# Fitting a minibinder to a response regulator receiver domain

A patch of leucine and methionine bordered by acidic side chains poses a chemical problem: a binder must cover the greasy surface while leaving nearby charges either solvated or paired. Here, an 84-residue minibinder faced such a site on a response regulator receiver domain-containing protein from Burkholderiaceae.

Target sequence: MAQTKQILLVDDQADAIDALAMLLELDGHGVRTAYSGADALAVVETFIPDVALIDVSMPDMSGMHLVQLLRSNPALANTRLIALTGYAGDADKKKAAEAGFDAHVTKPVSMDQLTRLVAEAGGDRPAT

Starting binder: SLQRFVLKFESKYGSVQAELSEEEILEAARRIDEDLYRVVEEMIEEMGDKEGVLQVKIDLDKKTFLVVKEVKGNIKYVRRRLKR

Folding the sequences together gives this model.
């Protein structure tokens, strides 16, 4: 089995993100959800994820703003930050990379891609 | 494996799915809805050792489940509302 990771999911579409949380929990991961940027900031006060998946298009605090705040938090220095995007446009993907995301996933979410991204989190990098 | 178990969540914003073990799809069904659990349990027993596919589809917008069992081209399904 792949190593258990601690995962934070941030998306204002609660039903969809809760479904994703269940699938990740079935893979053996620890999962916390937040339904806004403010909720996510509160969660990370007591939960240090290996990886966070963050919806870019949240209505109050965008994922672009949230990622900058998370990057400034030294407790999260080893946290892999992945953008969830509703748009496949190159400009939106480029903005996410420039904002500080380590990777991106276009909705709807591919579990194969997500499983690979999660497995790479926490500094477990393939040998060169 | 000769038997495949698929859990899919659907909404107007898209879908996510995973292929699960027998134990995992039973655990998921129990977490989602007790009637769903009983339907899945019964269909798994009916499959026995036969090659086949069991699909559980959760419609997050309509709050319904659909379980589809396909064995040797024969299809059985149950559709119901989720209690929650």
């Amino acid at each position: 089995m792949a190593q258990t990771k601690q995962i934070l999911l941030v998306d204002d579409q609660a039903d969809a993100i809760d479904a994703l949380a269940m699938l990740l929990e079935l893979d053996g991961h620890g999962v916390r959800t937040a339904y806004s940027g403010a909720d996510a900031l509160a969660v990370v006060e007591t939960f240090i994820p290996d990886v966070a998946l963050i919806d870019v298009s949240m209505p109050d605090m965008s994922g672009m703003h949230l990622v900058q705040l998370l990057r400034s938090n030294p407790a999260l220095a080893n946290t892999r930050l992945i953008a969830l995007t509703g748009y496949a446009g190159d400009a939106d993907k480029k903005k996410a990379a420039e904002a500080g995301f380590d990777a991106h996933v276009t909705k709807p979410v591919s579990m194969d891609q997500l499983t690979r991204l999660v497995a790479e989190a926490g500094g477990d990098r393939p040998a060169t | 494996s000769l038997q495949r178990f698929v859990l899919k969540f659907e909404s107007k914003y898209g879908s996510v799915q995973a292929e699960l073990s027998e134990e995992e799809i039973l655990e998921a069904a129990r977490r989602i809805d007790e009637d769903l659990y009983r339907v899945v349990e019964e269909m798994i027993e009916e499959m026995g050792d036969k090659e086949g596919v069991l699909q559980v589809k959760i419609d997050l917008d309509k709050k319904t489940f659909l379980v589809v069992k396909e064995v040797k081209g024969n299809i059985k399904y149950v559709r119901r509302r989720l209690k929650r």

All structures and outcomes here were computed predictions, with nothing measured at the bench.

At the start, binder strand residues L7, F9, V16 and A18 gathered around target L23. The binder's first helix covered target M22 and L26, while binder R31 and K63 formed salt bridges with target E25 and D15, respectively. Each round mutated the parent sequence, meaning the best design so far, and was judged against it.

## Round 1: L7I

The thing to know about L7I was that it left the predicted interaction about the same. Leucine on the first strand had rested against target L23, which isoleucine only grazed, suggesting that this contact contributed little. L7 was retained.

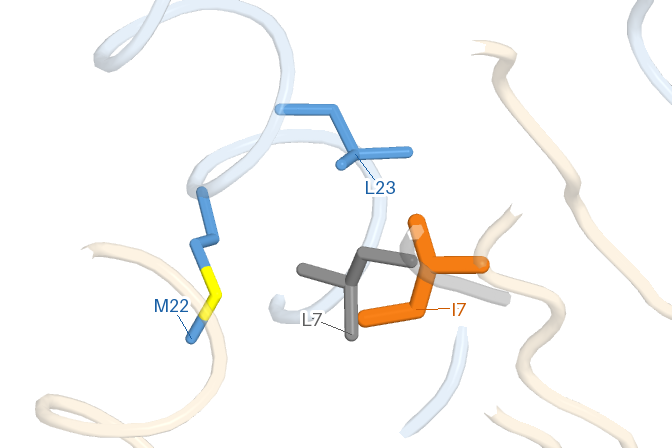
L7I beside target M22 and L23, with the old side chain gray, the new one orange and target residues blue. Each close-up shows one of several predicted models, with close polar atoms joined by dashes; the discussion ignores those that don't recur across predictions.

## Round 2: L60Y

For L60Y, the predicted binding verdict was unfavorable. Binder loop residue L60 had leaned on target D15, but the tyrosine variant could not be placed reliably. The larger ring may have been hard to accommodate, and the mutation was dropped.

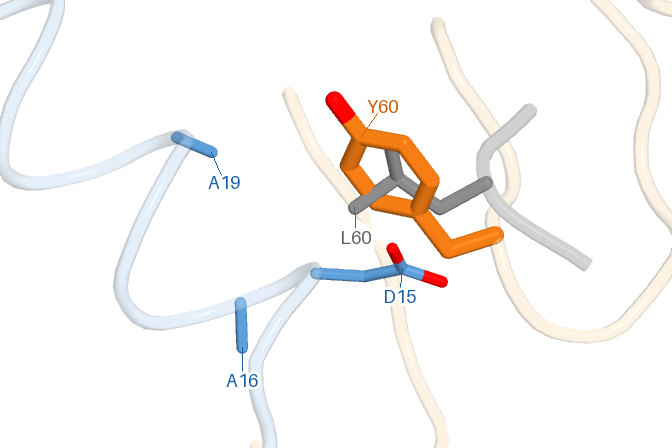
L60Y near target D15, A16 and A19.

## Round 3: A18I and K63R

Following A18I and K63R, the binder was expected to bind less tightly. A18 on the second strand had touched target L23, and K63 on the fourth had paired with target D15. No dependable pose emerged. Arginine preserved the charge, so added bulk at either position was a plausible cause. Neither mutation was kept.

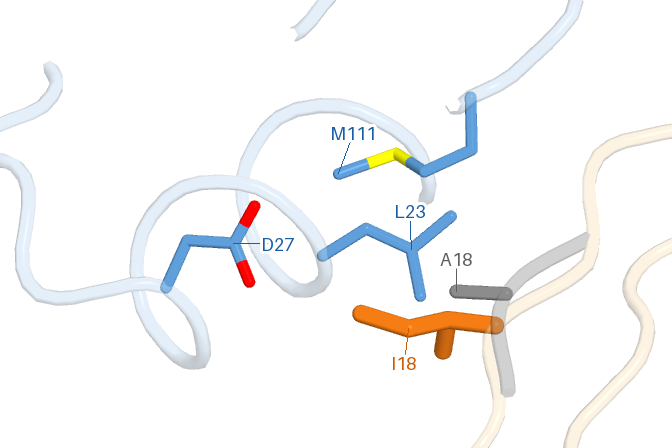
A18I among target L23, D27 and M111.

## Round 4: F9R, Y13S and E24I

Once F9R, Y13S and E24I were made, the modelled grip was looser than that of the parent sequence. Binder F9 had covered target A19, M22 and L23, loop residue Y13 had met target Q13, and helix residue E24 had brushed target L26.

The variant's placement was uncertain, and it was discarded. Putting a charge where phenylalanine had covered a hydrophobic patch seemed costly, though that change was not tested alone.

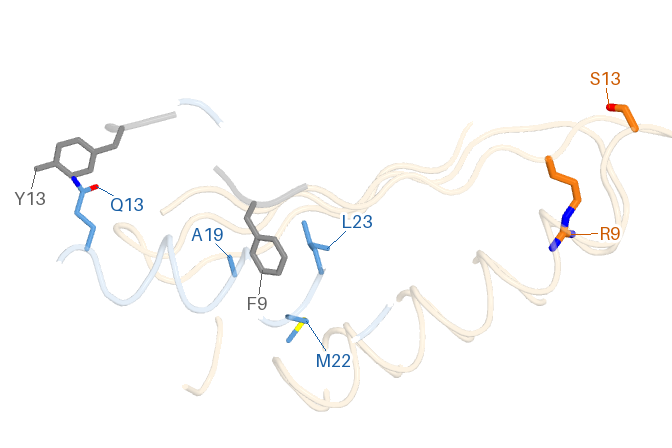
F9R and Y13S overlaid on the earlier pose, with target Q13, A19, M22 and L23.

## Round 5: V16M and A18F

The verdict on V16M and A18F was reduced predicted binding. Both second-strand residues had contacted target L23, with V16 also reaching target M111. Enlarging them together left no trustworthy pose, perhaps because the strand could no longer lie close to the target. The parent sequence stood.

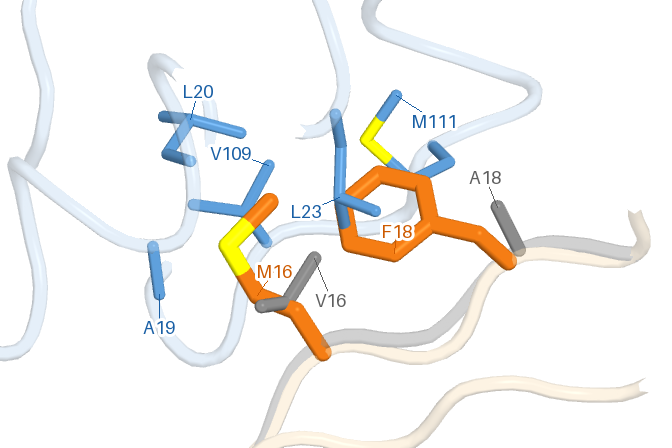
V16M and A18F overlaid on the earlier pose, with target A19, L20, L23, V109 and M111.

## Round 6: G14Q and I32R

Evaluated together, G14Q and I32R gave weaker computed binding. G14 on the second strand had skimmed target P108, while I32 on the first helix had nestled against target M22. The new contacts could not be established. Burying arginine or losing glycine's flexibility could each have hurt, and both mutations were set aside.

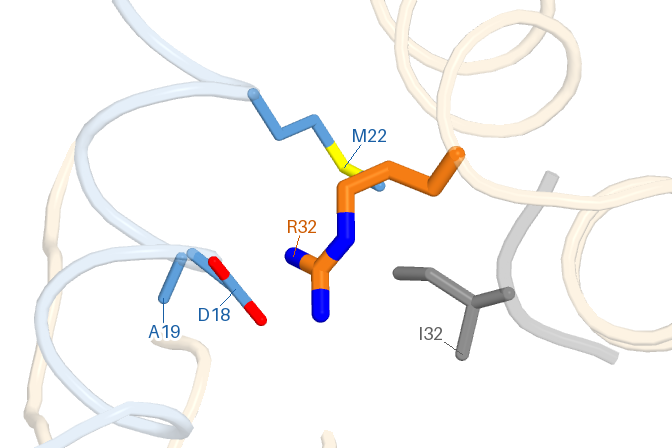
I32R overlaid on the earlier pose, with target D18, A19 and M22.

## Round 7: E24K

The thing to know about E24K was that it strengthened the predicted interaction. Glutamate on the first helix had hardly reached target L26, whereas lysine lay against it and hydrogen-bonded to its backbone.

Lysine offers a hydrocarbon stem for packing and an amine that can donate to a carbonyl. Reversing the charge probably also suited this acidic neighborhood. E24K entered the parent sequence.

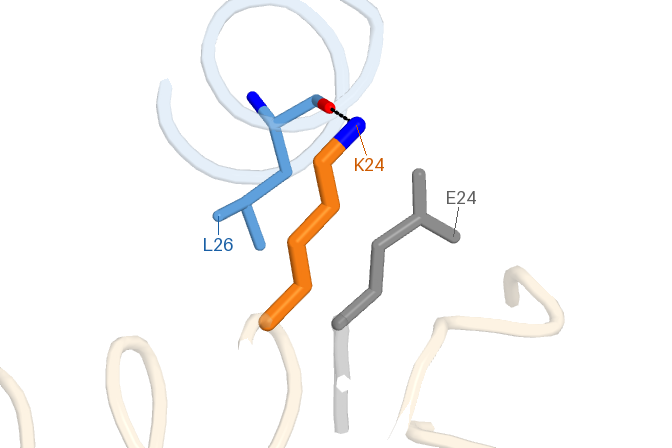
E24K beside target L26.

## Round 8: Y13Q

For Y13Q, the computed binding verdict was neutral. Glutamine in the binder loop rested against target Q13 as tyrosine had, so an aromatic ring appeared unnecessary for that contact. The parent sequence kept tyrosine.

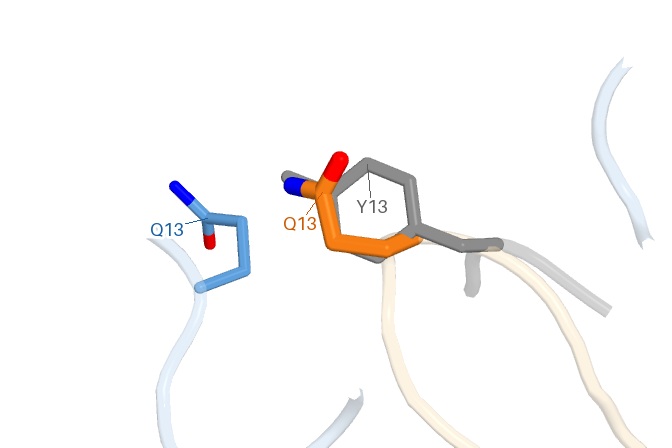
Binder mutation Y13Q beside target Q13.

## Round 9: R31H

Following R31H, the binder was predicted to bind far less tightly. Arginine on the first helix had both covered target M22 and formed a salt bridge with target E25. The histidine variant had no reliable pose. Shorter and mostly uncharged at neutral pH, histidine probably replaced neither role well, and R31 stayed.

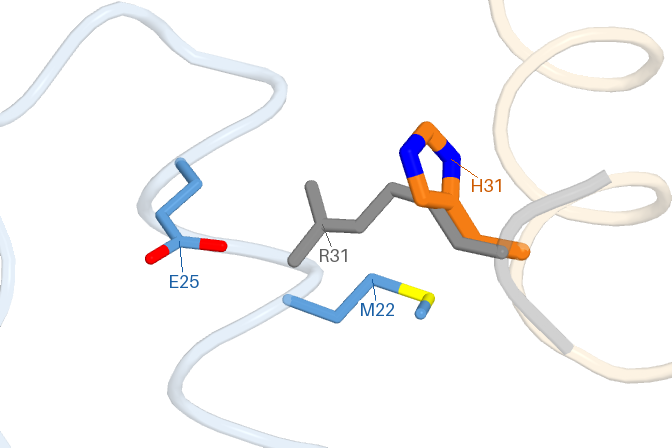
R31H near target M22 and E25.

## Round 10: Y13Q, V16I and K57E

Once Y13Q, V16I and K57E were made, the modelled grip tightened. Binder Q13 kept the packing against target Q13 and added a hydrogen bond to it. I16 contacted target L23 and M111 as valine had, while position 57 on the third strand made no lasting target contact in either form.

Y13Q alone had been neutral, so the gain seemed to need at least one companion. Isoleucine's extra carbon may have improved the fit, but its share was not isolated. All three were carried forward.

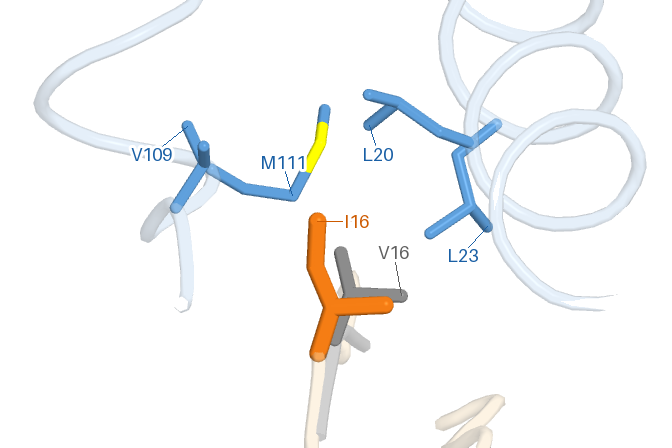
V16I among target L20, L23, V109 and M111.

## Round 11: S15G

The verdict on S15G was reduced binding in the prediction. Serine on the second strand had only grazed target V109, and glycine formed a backbone-to-backbone hydrogen bond with it. However, binder L7 lost its contact with target L23. That shift, or glycine's greater flexibility, may have outweighed the new bond. The variant was not kept.

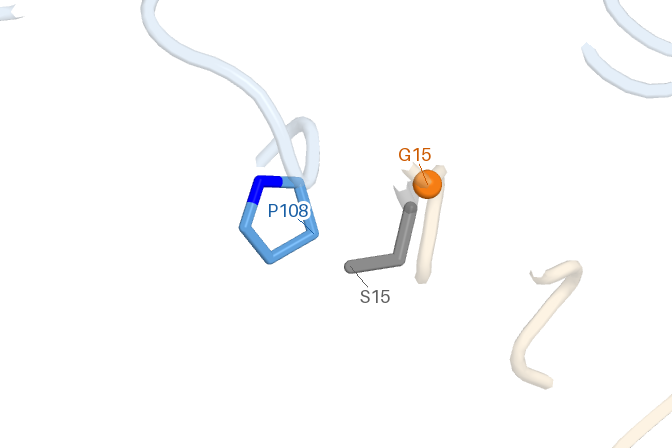
S15G near target P108, with the old binder overlaid on the new pose.

## Round 12: I16W and R31M

Evaluated as a pair, I16W and R31M gave much weaker predicted binding. Tryptophan contacted target A16 and L20 in place of L23 and M111. Methionine still touched target M22 but could not supply arginine's salt bridge to E25, and binder L20 came away from target L26.

An oversized ring, a missing charge or both could have been responsible. Both mutations were rejected.

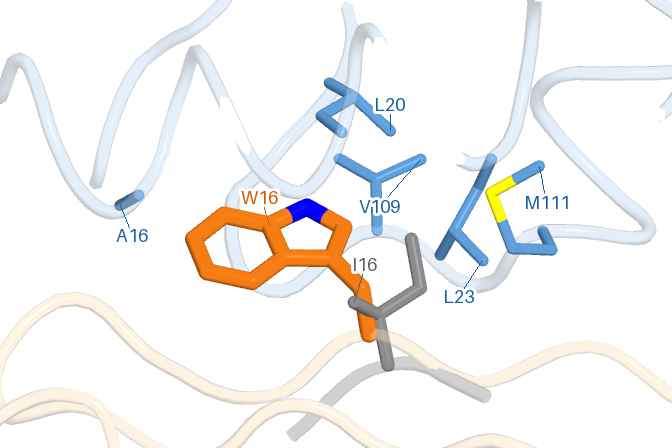
I16W among target A16, L20, L23, V109 and M111.

## Round 13: S15G and Q55K

The thing to know about S15G with Q55K was that the modelled interaction stayed about as strong. This time G15 merely brushed target P108 and V109, and third-strand position 55 had no persistent target contact before or after. The contacts did not explain why this pair fared better than S15G alone. Neither mutation was adopted.

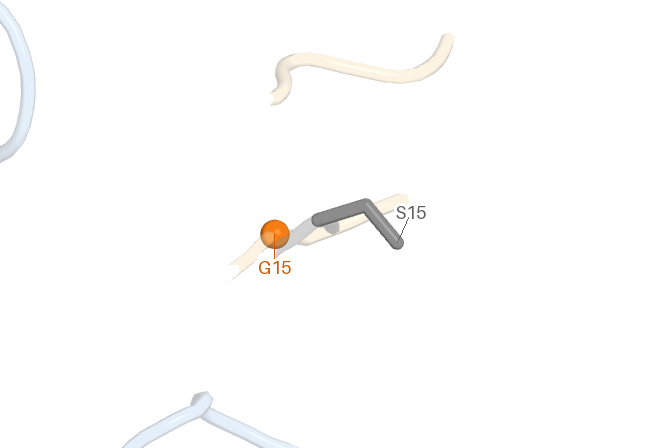
S15G, with no target residue close enough to be drawn.

## Round 14: S15G and Q17L

For S15G with Q17L, the predicted binding verdict was favorable. Both second-strand positions had made only glancing contacts. Now the G15 backbone hydrogen-bonded to that of target V109, and the L17 backbone to those of target V109 and M111.

Elsewhere, binder I16 gained target A19, binder A18 reached target M111, and K24 formed a salt bridge with target D27. In exchange, binder L7 and I16 left target L23, and binder L20 left target L26.

Since S15G alone had hurt, Q17L appeared to make the difference, alone or in cooperation with glycine. Its new bonds used main-chain atoms, so leucine may have helped by positioning the strand. Both mutations joined the parent sequence.

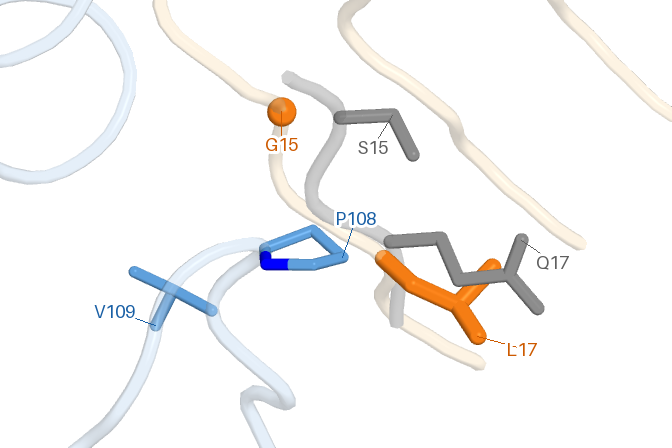
Q17L and S15G near target P108 and V109, with the old binder overlaid on the new pose.

## Round 15: S11T

Following S11T, the binder was expected to bind about as tightly as before. Serine on the first strand had no consistent target contact, and threonine only just reached target A16. The extra methyl group apparently buried too little surface to matter, and S11 remained.

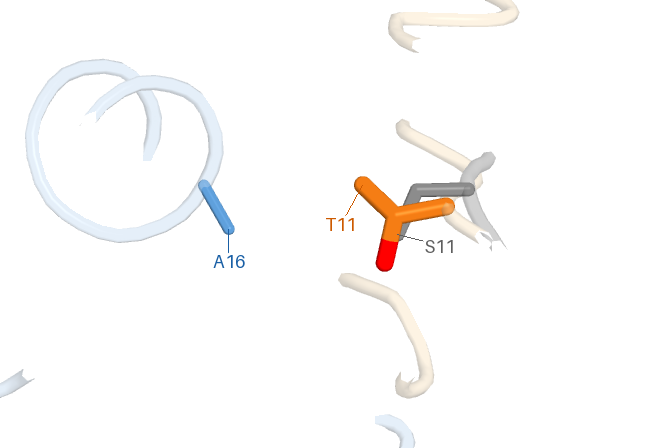
S11T beside target A16.

## Round 16: L66K

Once L66K was made, the binder gripped more tightly in the model. Neither residue at this fourth-strand position engaged the target steadily, so direct contacts offered no explanation. Longer-range attraction to the acidic target was one possibility. L66K was carried forward.

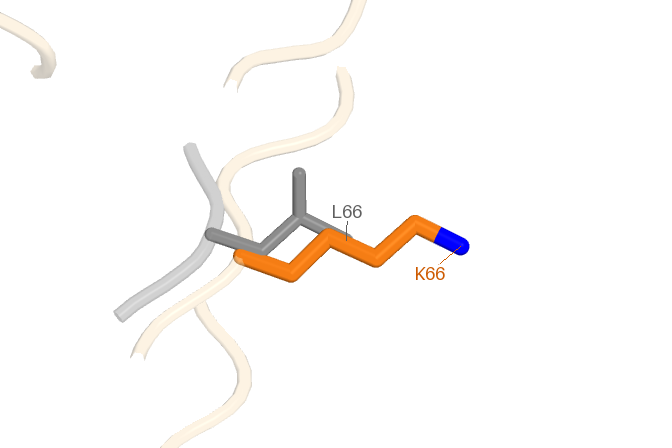
L66K, with no target residue near enough to be shown.

## Round 17: Q13D and L60E

The verdict on Q13D and L60E was reduced computed binding. Binder D13 still rested against target Q13. L60 had contacted target D15 and A16, whereas E60 kept only D15 and brought a negative charge close to it. Binder F9 also lost target L23. Repulsion between carboxylates was a likely contributor, although Q13D was not tested separately. Neither was kept.

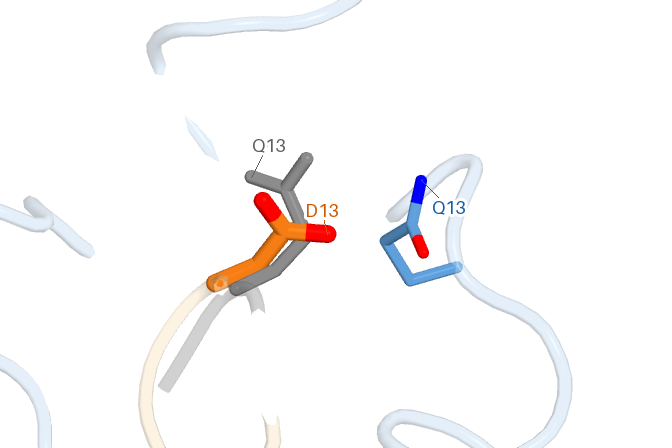
Binder mutation Q13D beside target Q13.

## The resulting design: Y13Q, S15G, V16I, Q17L, E24K, K57E and L66K

The best design came from round 16. Its predicted binding was far better than that of the starting binder, and its interface was modelled with confidence.

Final binder: SLQRFVLKFESKQGGILAELSEEKILEAARRIDEDLYRVVEEMIEEMGDKEGVLQVEIDLDKKTFKVVKEVKGNIKYVRRRLKR

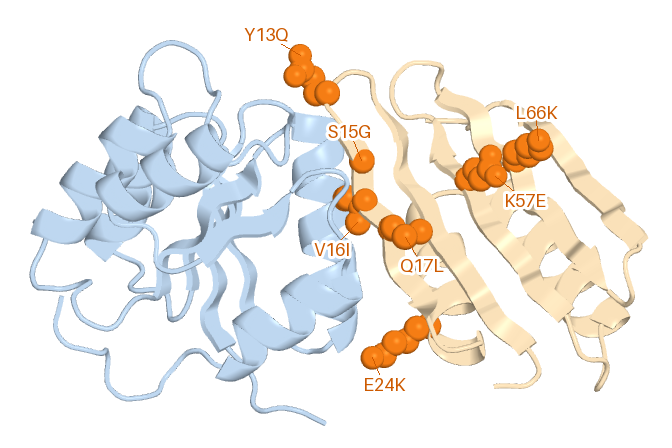
The final complex, with the target pale blue, the binder pale orange and side chains that differ from the start as orange spheres.

## What this target wanted from a binder

The predictions favored a hydrophobic center with closely fitted side chains. Binder F9 covered target A19 and L23, I16 met target A19, L20 and M111, and the small A18 touched target M111. On the binder helix, A28 and I32 lay against target M22, and E27 against target L26. Alongside, binder G15 and L17 bonded through their backbones to the target's V109 to M111 segment, with glycine part of a gain only when leucine accompanied it.

At the rim, the predictions favored long, positive side chains: binder K24 paired with target D27, and K63 with target D15. Both variants replacing binder R31 fared far worse, although in the final model it packed against target M22 and L26 without its earlier salt bridge. Binder position 13 accepted tyrosine or glutamine, and K66 helped without a steady contact.

The predictions argued against tyrosine at binder position 60 and histidine at 31. Less certainly, because the mutations came in combinations, they also disfavored much larger side chains at 16 and 18, arginine at hydrophobic positions 9 and 32, and an acid at 60 facing target D15.